Nanobody mutations against an IrrE N-terminal-like domain-containing protein

The target is an IrrE N-terminal-like domain-containing protein from Corynebacterium.

Target sequence: MIDALIATAERRGYRVAWHRGGPKAAWMPPVTISLRLGMSDTQTLCALAHELGHAVHGDPPGHTGACERRADLFAARLLIDPDEYRRAEAIYGTAPARLAEELGVTQHLLCVWKTIFERTKINVR

Starting nanobody, numbered sequentially along the chain: QVQLVESGGGMVQPGGSLRLSCAASGFDLSWYLMSWVRRAPGKGPEWVSDIFPDDGITWYADSVKGRFTISRDNAKNTLYLQMNSLKPEDTALYYCARYSIRSPGGLLHWGQGTQVTVSS

Predicted starting complex, target first:
């Protein structure tokens, strides 16, 4: 998963780099996304998707809470396939921790995604 | 079954315009990263434009910025590429693609392509 997302970012002209210590990830305009070494695969994937959200929106460094919410929504929509979610829910149930583990995402992003998914189901009659 | 069917290609003179369409079936395209990819004669694939699942977010290759516009109509489950100010170097077979970031190697679904030829 992470390699496919890195390739997606690099194909579009962004640079993925790595750092020690400090924040989990950073969007460093104009093209650099930096990721902290030593995180789990899931944490790294979600951090990259979140920072890619800032990159494609053109956010400045040191951005606001609204930018963070938008980046979370972007990451959730990018990483969670609705068909995979439905299959995993049918097999593993609705408990957030287990479902997030099976989908390979953080619980936080799963919860963000479920808000989008449920709102969409309400609006589609 | 996932299907993507491109249409709208043809022959056009330099400076002309075309609008490509990609009809999607078997999935809701609004949930996916969708791309236009072109392959010119004797060249490998070139990613031209993306539209991300968030409707406000697009990306364009430098070679087409300001000339091409990607969009989608969620009600028709259709992706579009409006191509203006066409140049001979835009001549290529154009595909729409759906990415699966969750599969090893980033599994892609592709259409059959639609030919765009820009010549005098």
């Amino acid at each position: 998963m992470i390699d496919a997302l890195i390739a997606t970012a690099e194909r579009r002209g962004y640079r993925v780099a790595w750092h020690r210590g400090g924040p989990k990830a950073a969007w460093m305009p104009p093209v650099t996304i930096s990721l902290r070494l030593g995180m789990s695969d899931t944490q790294t994937l979600c951090a990259l998707a979140h920072e890619l959200g800032h990159a494609v929106h053109g956010d400045p460094p040191g951005h606001t809470g609204a930018c963070e919410r938008r980046a979370d929504l972007f990451a959730a929509r990018l990483l969670i396939d609705p068909d995979e979610y439905r299959r995993a829910e049918a097999i593993y149930g609705t408990a957030p921790a287990r479902l997030a583990e099976e989908l390979g995402v953080t619980q936080h992003l799963l919860c963000v995604w479920k808000t989008i998914f449920e709102r969409t189901k309400i609006n589609v009659r | 079954q996932v299907q993507l069917v491109e249409s709208g290609g043809g022959m056009v003179q330099p400076g002309g315009s075309l609008r490509l369409s990609c009809a999607a079936s078997g999935f809701d395209l609004s949930w996916y990263l969708m791309s236009w990819v072109r392959r010119a004669p004797g060249k490998g694939p070139e990613w031209v434009s993306d539209i991300f699942p968030d409707d406000g977010i697009t990306w364009y290759a430098d070679s087409v910025k300001g000339r091409f516009t990607i969009s989608r109509d969620n009600a028709k489950n259709t992706l579009y590429l409006q191509m203006n100010s066409l140049k001979p170097e835009d001549t290529a077979l154009y595909y729409c693609a759906r990415y699966s970031i969750r599969s090893p190697g980033g599994l892609l679904h592709w259409g059959q392509g639609t030919q765009v030829t820009v010549s005098s």

All structures and outcomes here are computed predictions, and none has been tested in the laboratory.

1. The starting nanobody is the first template, the best design so far, and receives W31F/D50Y/I57T. Its W31, in CDR1, rests against target P82, W113, I116, F117 and T120. In CDR2, D50 forms a salt bridge with target R12, and I57 meets target V56 and H57. The combination is predicted to be very harmful and is dropped. The mutant has no reliable placement on the target, so its contacts are unknown. Removing a charge pair while shrinking two hydrophobic side chains could explain the loss.

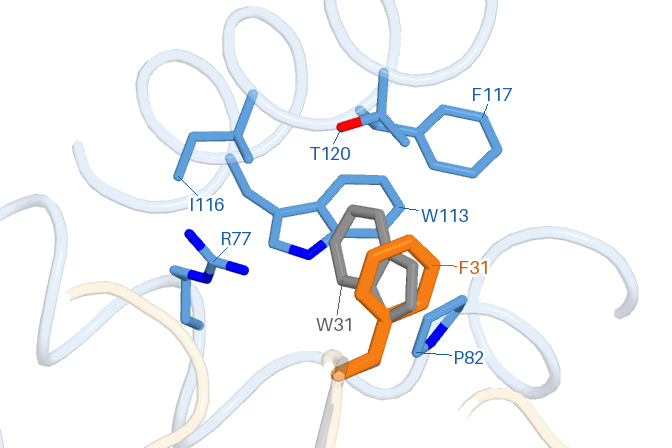
W31F laid onto the template's pose near target P82, W113 and I116, with the old side chain gray, the new one orange and target residues blue. Throughout, dashed lines are the polar contacts of just the one model drawn; the text follows the consensus of the predictions, so the two can differ.

2. In W31Y/P53Y/Y99D, the binder changes W31 on that same patch, CDR2's P53 against target R77, and CDR3's Y99, which only grazes target T8. Together they are predicted to be harmless but bring no gain, so the template stays. Y31 keeps only target P82, Y53 lies against target R77 and hydrogen-bonds to its backbone, and D99 makes marginal contacts. Binder R102 also reaches target L79. Gains may offset the lost tryptophan packing.

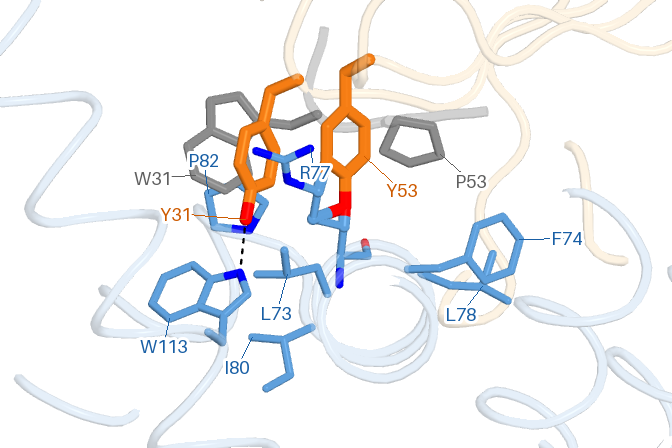
W31Y and P53Y beside target F74, R77, P82 and W113.

3. Y99D alone replaces the tyrosine at the edge of target T8. This too is predicted to be harmless, and the template is unchanged. D99 forms a salt bridge with target R11, while binder R102 trades packing against target E84 for L79. A new charge pair need not pay, perhaps because both partners must give up favorable contact with water.

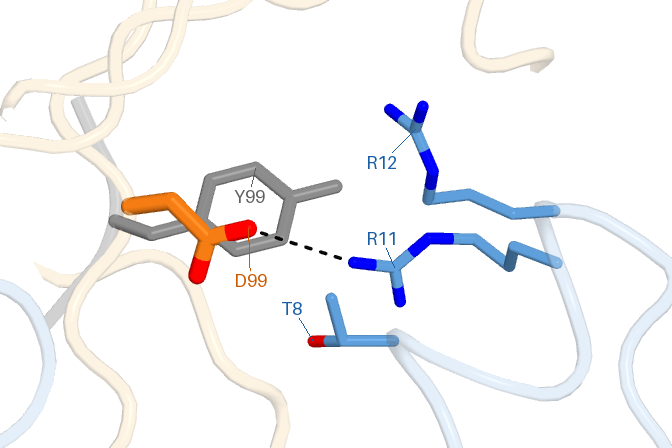
Y99D with target T8, R11 and R12.

4. W59K changes a CDR2 tryptophan lying against target R12. The mutation is predicted to be very helpful, and this mutant becomes the template. K59 touches target V56 and hydrogen-bonds to its backbone. Elsewhere, binder R98 gains a salt bridge to target D81, the G105 backbone bonds to target R11, and W31 reaches target I122, though P53 loses its backbone bond to target R77. Changes across all three loops suggest that a slender, flexible lysine lets the whole nanobody settle better than a bulky ring does.

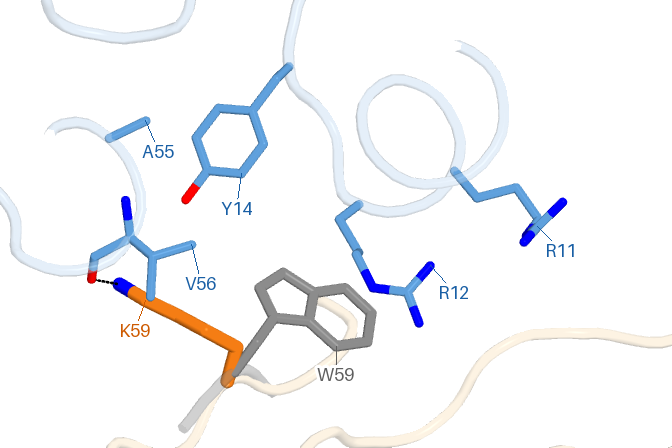
W59K among target R11, R12 and V56.

5. L33H alters the CDR1 leucine that sits against target L78. The prediction is that it is harmful, so leucine stays. H33 hardly reaches target L78, and despite some new contacts elsewhere, binder R98 loses its salt bridge to target D81 and I57 loses target V56. A polar ring is probably a poor substitute where two aliphatic side chains meet.

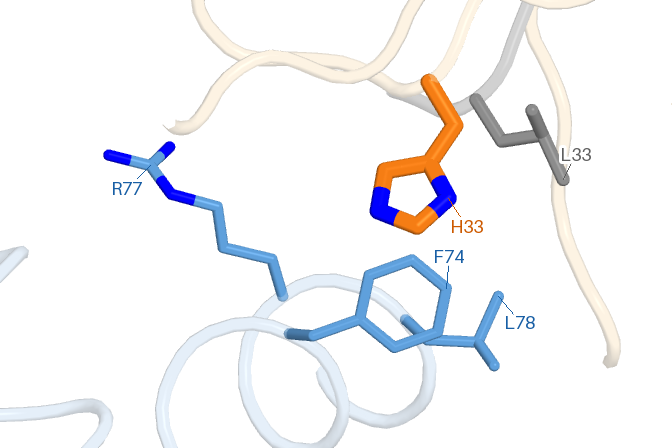
L33H near target F74, R77 and L78.

6. Y99W/S103F/G105Y changes three CDR3 residues. In this template Y99 rests on target T8 and L78, S103 skims target A4, and the G105 backbone bonds to target R11. The set is predicted to be harmful and is not kept. W99 adds target L5 and a hydrogen bond to target T8, F103 remains peripheral, and Y105 retains the backbone bond. Binder W31 loses target I122, but the contacts do not readily explain the decline.

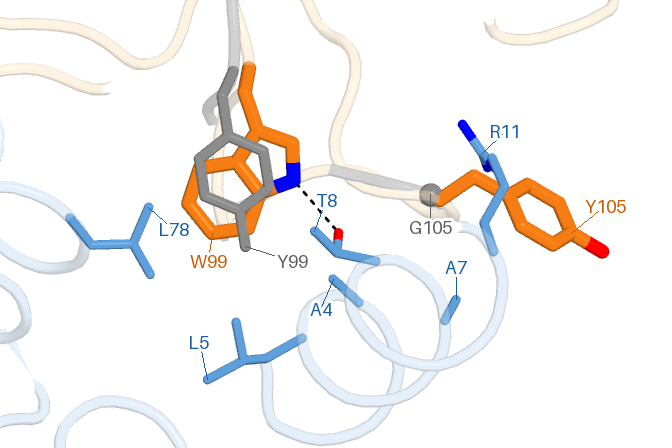
Y99W and G105Y alongside target L5, T8, R11 and L78.

7. I101V/G105L also lies in CDR3, where I101 nestles among target M1, L5 and L79 and G105 bonds to target R11. The pair is predicted to be helpful and gives the new template. V101 keeps target M1 and L79, while L105 loses the backbone bond. Binder Y99 gains a hydrogen bond to target T8, and W31 loses target W113 and I122. The smaller valine may seat the loop more comfortably, but the contacts give no clear reason and neither mutation is tested alone.

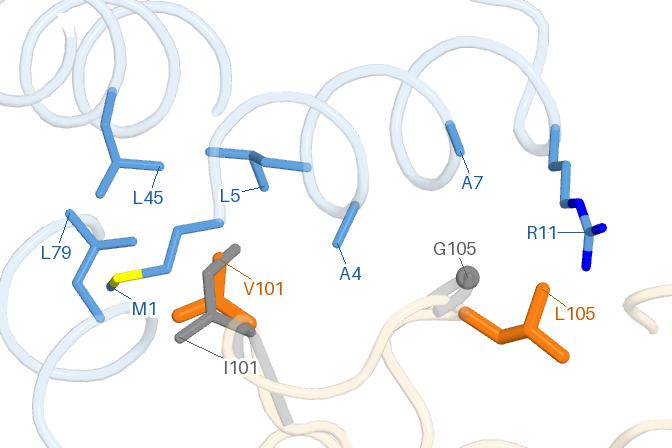
I101V and G105L with target M1, L5, R11 and L79.

8. F52T replaces the CDR2 phenylalanine that contacts target V56 and F74. It is predicted to be harmless, with no advantage, and the template holds. T52 touches the same two residues, so an aromatic ring seems unnecessary here. Binder W31 gains target R77 and W113 but loses T120, framework W47 moves from target R12 to R11, and K59 loses its bond to target V56. These exchanges may roughly cancel.

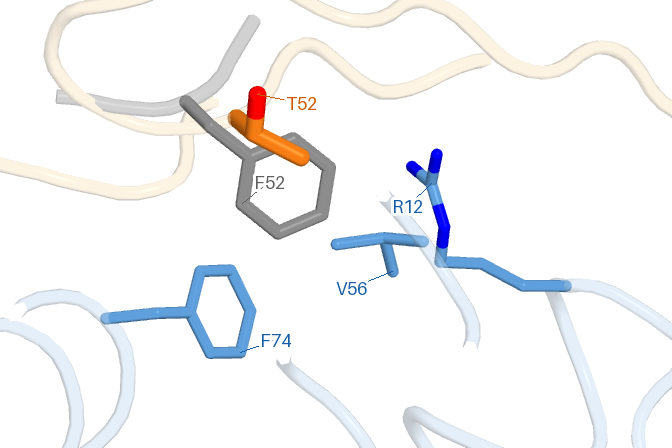
F52T next to target R12, V56 and F74.

9. F52T/S103A/L105G combines that mutation, facing target V56 and F74, with two in CDR3, where S103 and L105 only brush target A4 and R11, respectively. This combination is predicted to be helpful, and all three mutations enter the template. T52 keeps both neighbors, A103 stays marginal, and the restored G105 regains its backbone bond to target R11. Since F52T alone makes little difference, the benefit probably involves the CDR3 pair, possibly in concert with T52. Glycine's flexibility may help the backbone meet the arginine, although its effect is not separated from alanine's.

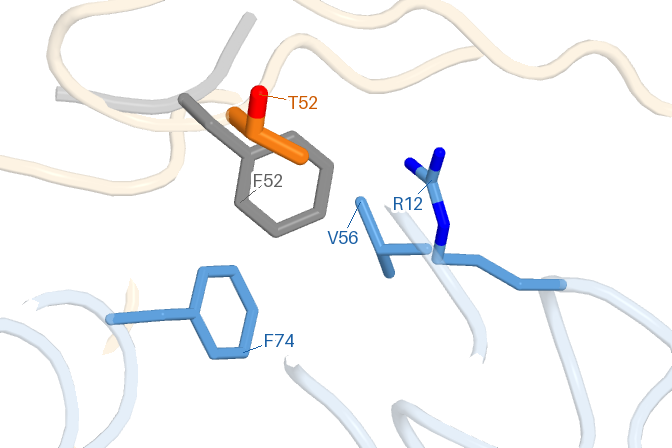
F52T in the triple mutant, with target R12, V56 and F74.

10. D55E lengthens a CDR2 aspartate that hydrogen-bonds to target H57. The change is predicted to be harmless, and the template retains D55. E55 loses the bond and lies just within reach of target H57 and R70. That bond apparently contributes little, perhaps because water can replace it.

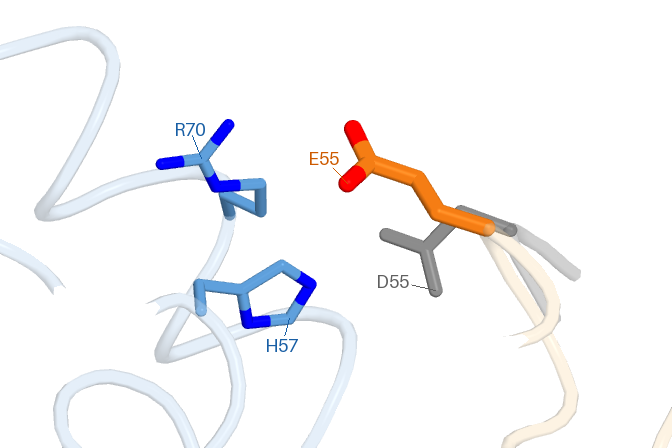
D55E near target H57 and R70.

11. A103S/L107S puts two serines in CDR3, where A103 grazes target A4 and L107 leans on target R11. Predicted to be very harmful, the pair is discarded. No dependable complex emerges from which to read contacts. Earlier templates accommodate S103, so suspicion falls on L107S, which removes a hydrophobic partner for the arginine's long side chain and might also disturb the loop's shape.

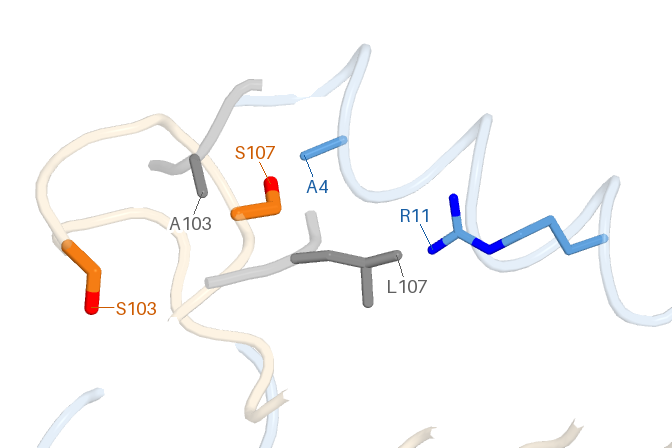
A103S and L107S laid onto the template's pose, beside target A4 and R11.

12. D55G/G106Y changes binder D55, bonded to target H57, and CDR3's G106, which scarcely meets target A4. This mutant's changes are predicted to be very harmful, leaving the template in place. Its position on the target is too uncertain to interpret. D55E suggests that losing the hydrogen bond alone is tolerable, so likelier causes are a tyrosine crowding glycine's space or extra flexibility in CDR2.

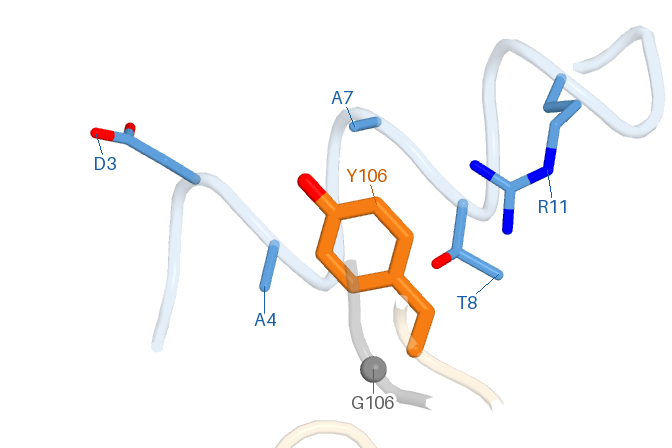
G106Y with target A4, A7, T8 and R11.

13. T52D/Y99T acts on two loops, with T52 touching target V56 and F74 and Y99 touching target T8 and L78. The pair is predicted to be very harmful and is left behind. D52 largely withdraws from its neighbors, and T99 keeps only target L78. Binder L33 and K59 also lose their packing against target L78 and R12, respectively. A charge facing a hydrophobic patch that accepts phenylalanine or threonine is a plausible cause, though the smaller residue at 99 may contribute.

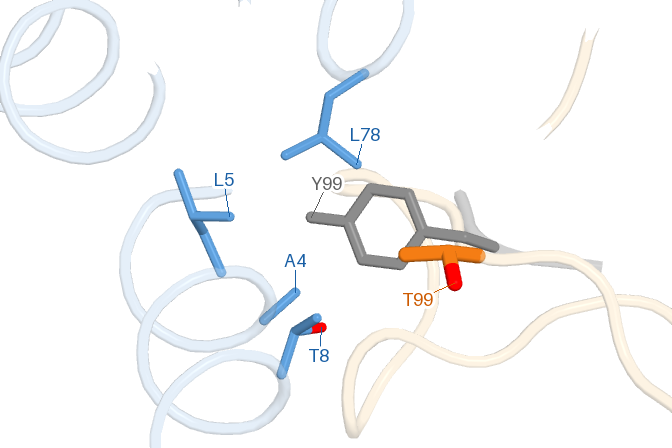
Y99T beside target L5, T8 and L78.

14. D28R/Y32I/Y99A changes CDR1's D28, which has no consistent target contact, and Y32, which hydrogen-bonds to target D81, along with Y99 against target T8 and L78. Together they are predicted to be very harmful, and none is kept. The nanobody shifts on the target. R28 finds no stable partner, I32 and A99 make only faint contacts, and binder L33 and T52 lose target L78 and F74, respectively. Removing both tyrosines may loosen the fit, but the earlier tolerance of Y99D cautions against blaming position 99 alone.

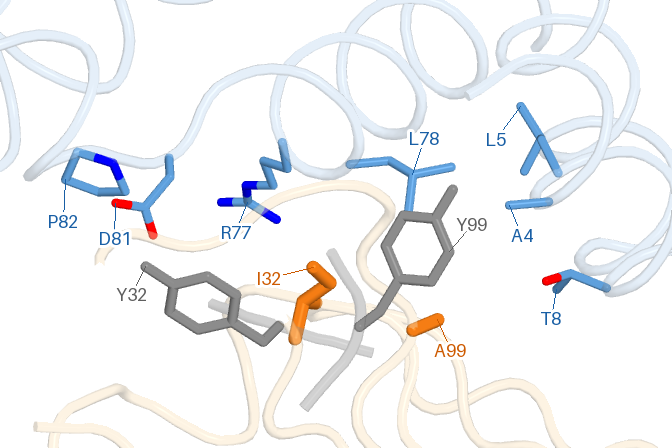
Y32I and Y99A among target T8, R77, L78 and D81.

15. Y32F/G106K changes the tyrosine bonded to target D81 and the glycine near target A4. The result is predicted to be very harmful, so the template stands. F32, lacking a hydroxyl, loses the bond and rests on target P82, while K106 has no steady partner. Binder G105 and L107 both lose their hold on target R11, and D50 loses packing against target R12. Either the missing hydroxyl or a disturbed CDR3 could be responsible.

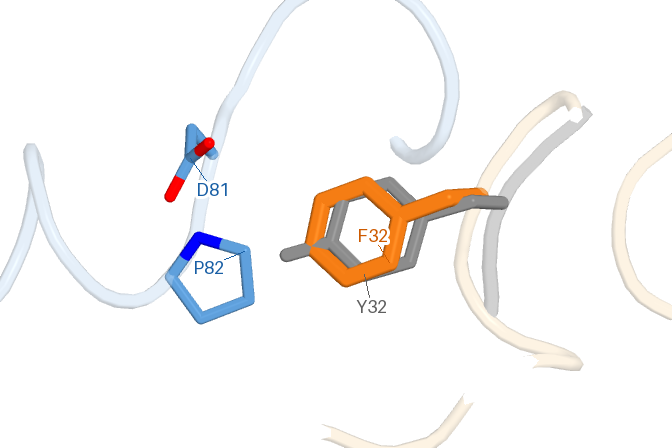
Y32F next to target D81 and P82.

The best design overall is mutant 9, which differs from the start by F52T/W59K/I101V/S103A. Together these mutations are predicted to be very helpful, and the interface is modelled with confidence.

Final sequence: QVQLVESGGGMVQPGGSLRLSCAASGFDLSWYLMSWVRRAPGKGPEWVSDITPDDGITKYADSVKGRFTISRDNAKNTLYLQMNSLKPEDTALYYCARYSVRAPGGLLHWGQGTQVTVSS

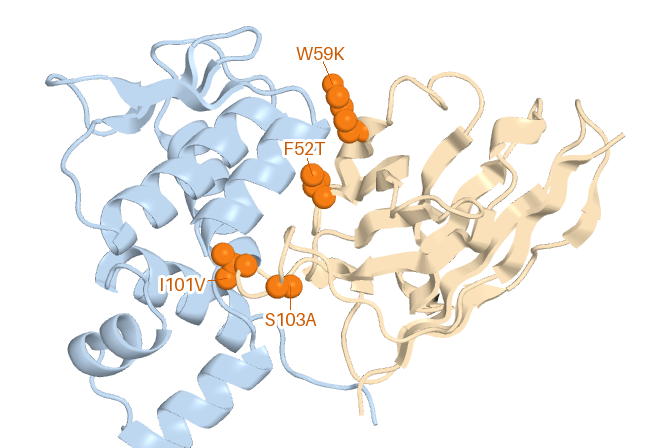
The whole final complex, with the target pale blue, the binder pale orange and the side chains that differ from the start as orange spheres.

The predictions favor a binder that covers this target's hydrophobic patches with all three loops. In CDR1, W31 spans target P82, W113 and I116, and an aliphatic L33 meets target L78. In CDR2, threonine or phenylalanine at 52 faces target V56 and F74, with binder I57 alongside. In CDR3, Y99 rests on target T8 and L78, and a compact V101 fits among target M1, L45 and L79.

Polar partners complete the modelled interface: binder D50 and D54 pair with target R12 and R77, binder Y32 and R98 with target D81, and binder R102 with target E84. The clearest single preference is lysine over tryptophan at binder position 59, where it ends up bonding to the backbone of target R12. Near target R11, the predictions favor binder glycines at 105 and 106 followed by leucine at 107.

They disfavor histidine at binder position 33. On the less certain evidence of combined mutations, they also disfavor a negative charge at 52, large side chains at 106, several added aromatics in CDR3, and the loss of Y32, D50 or L107.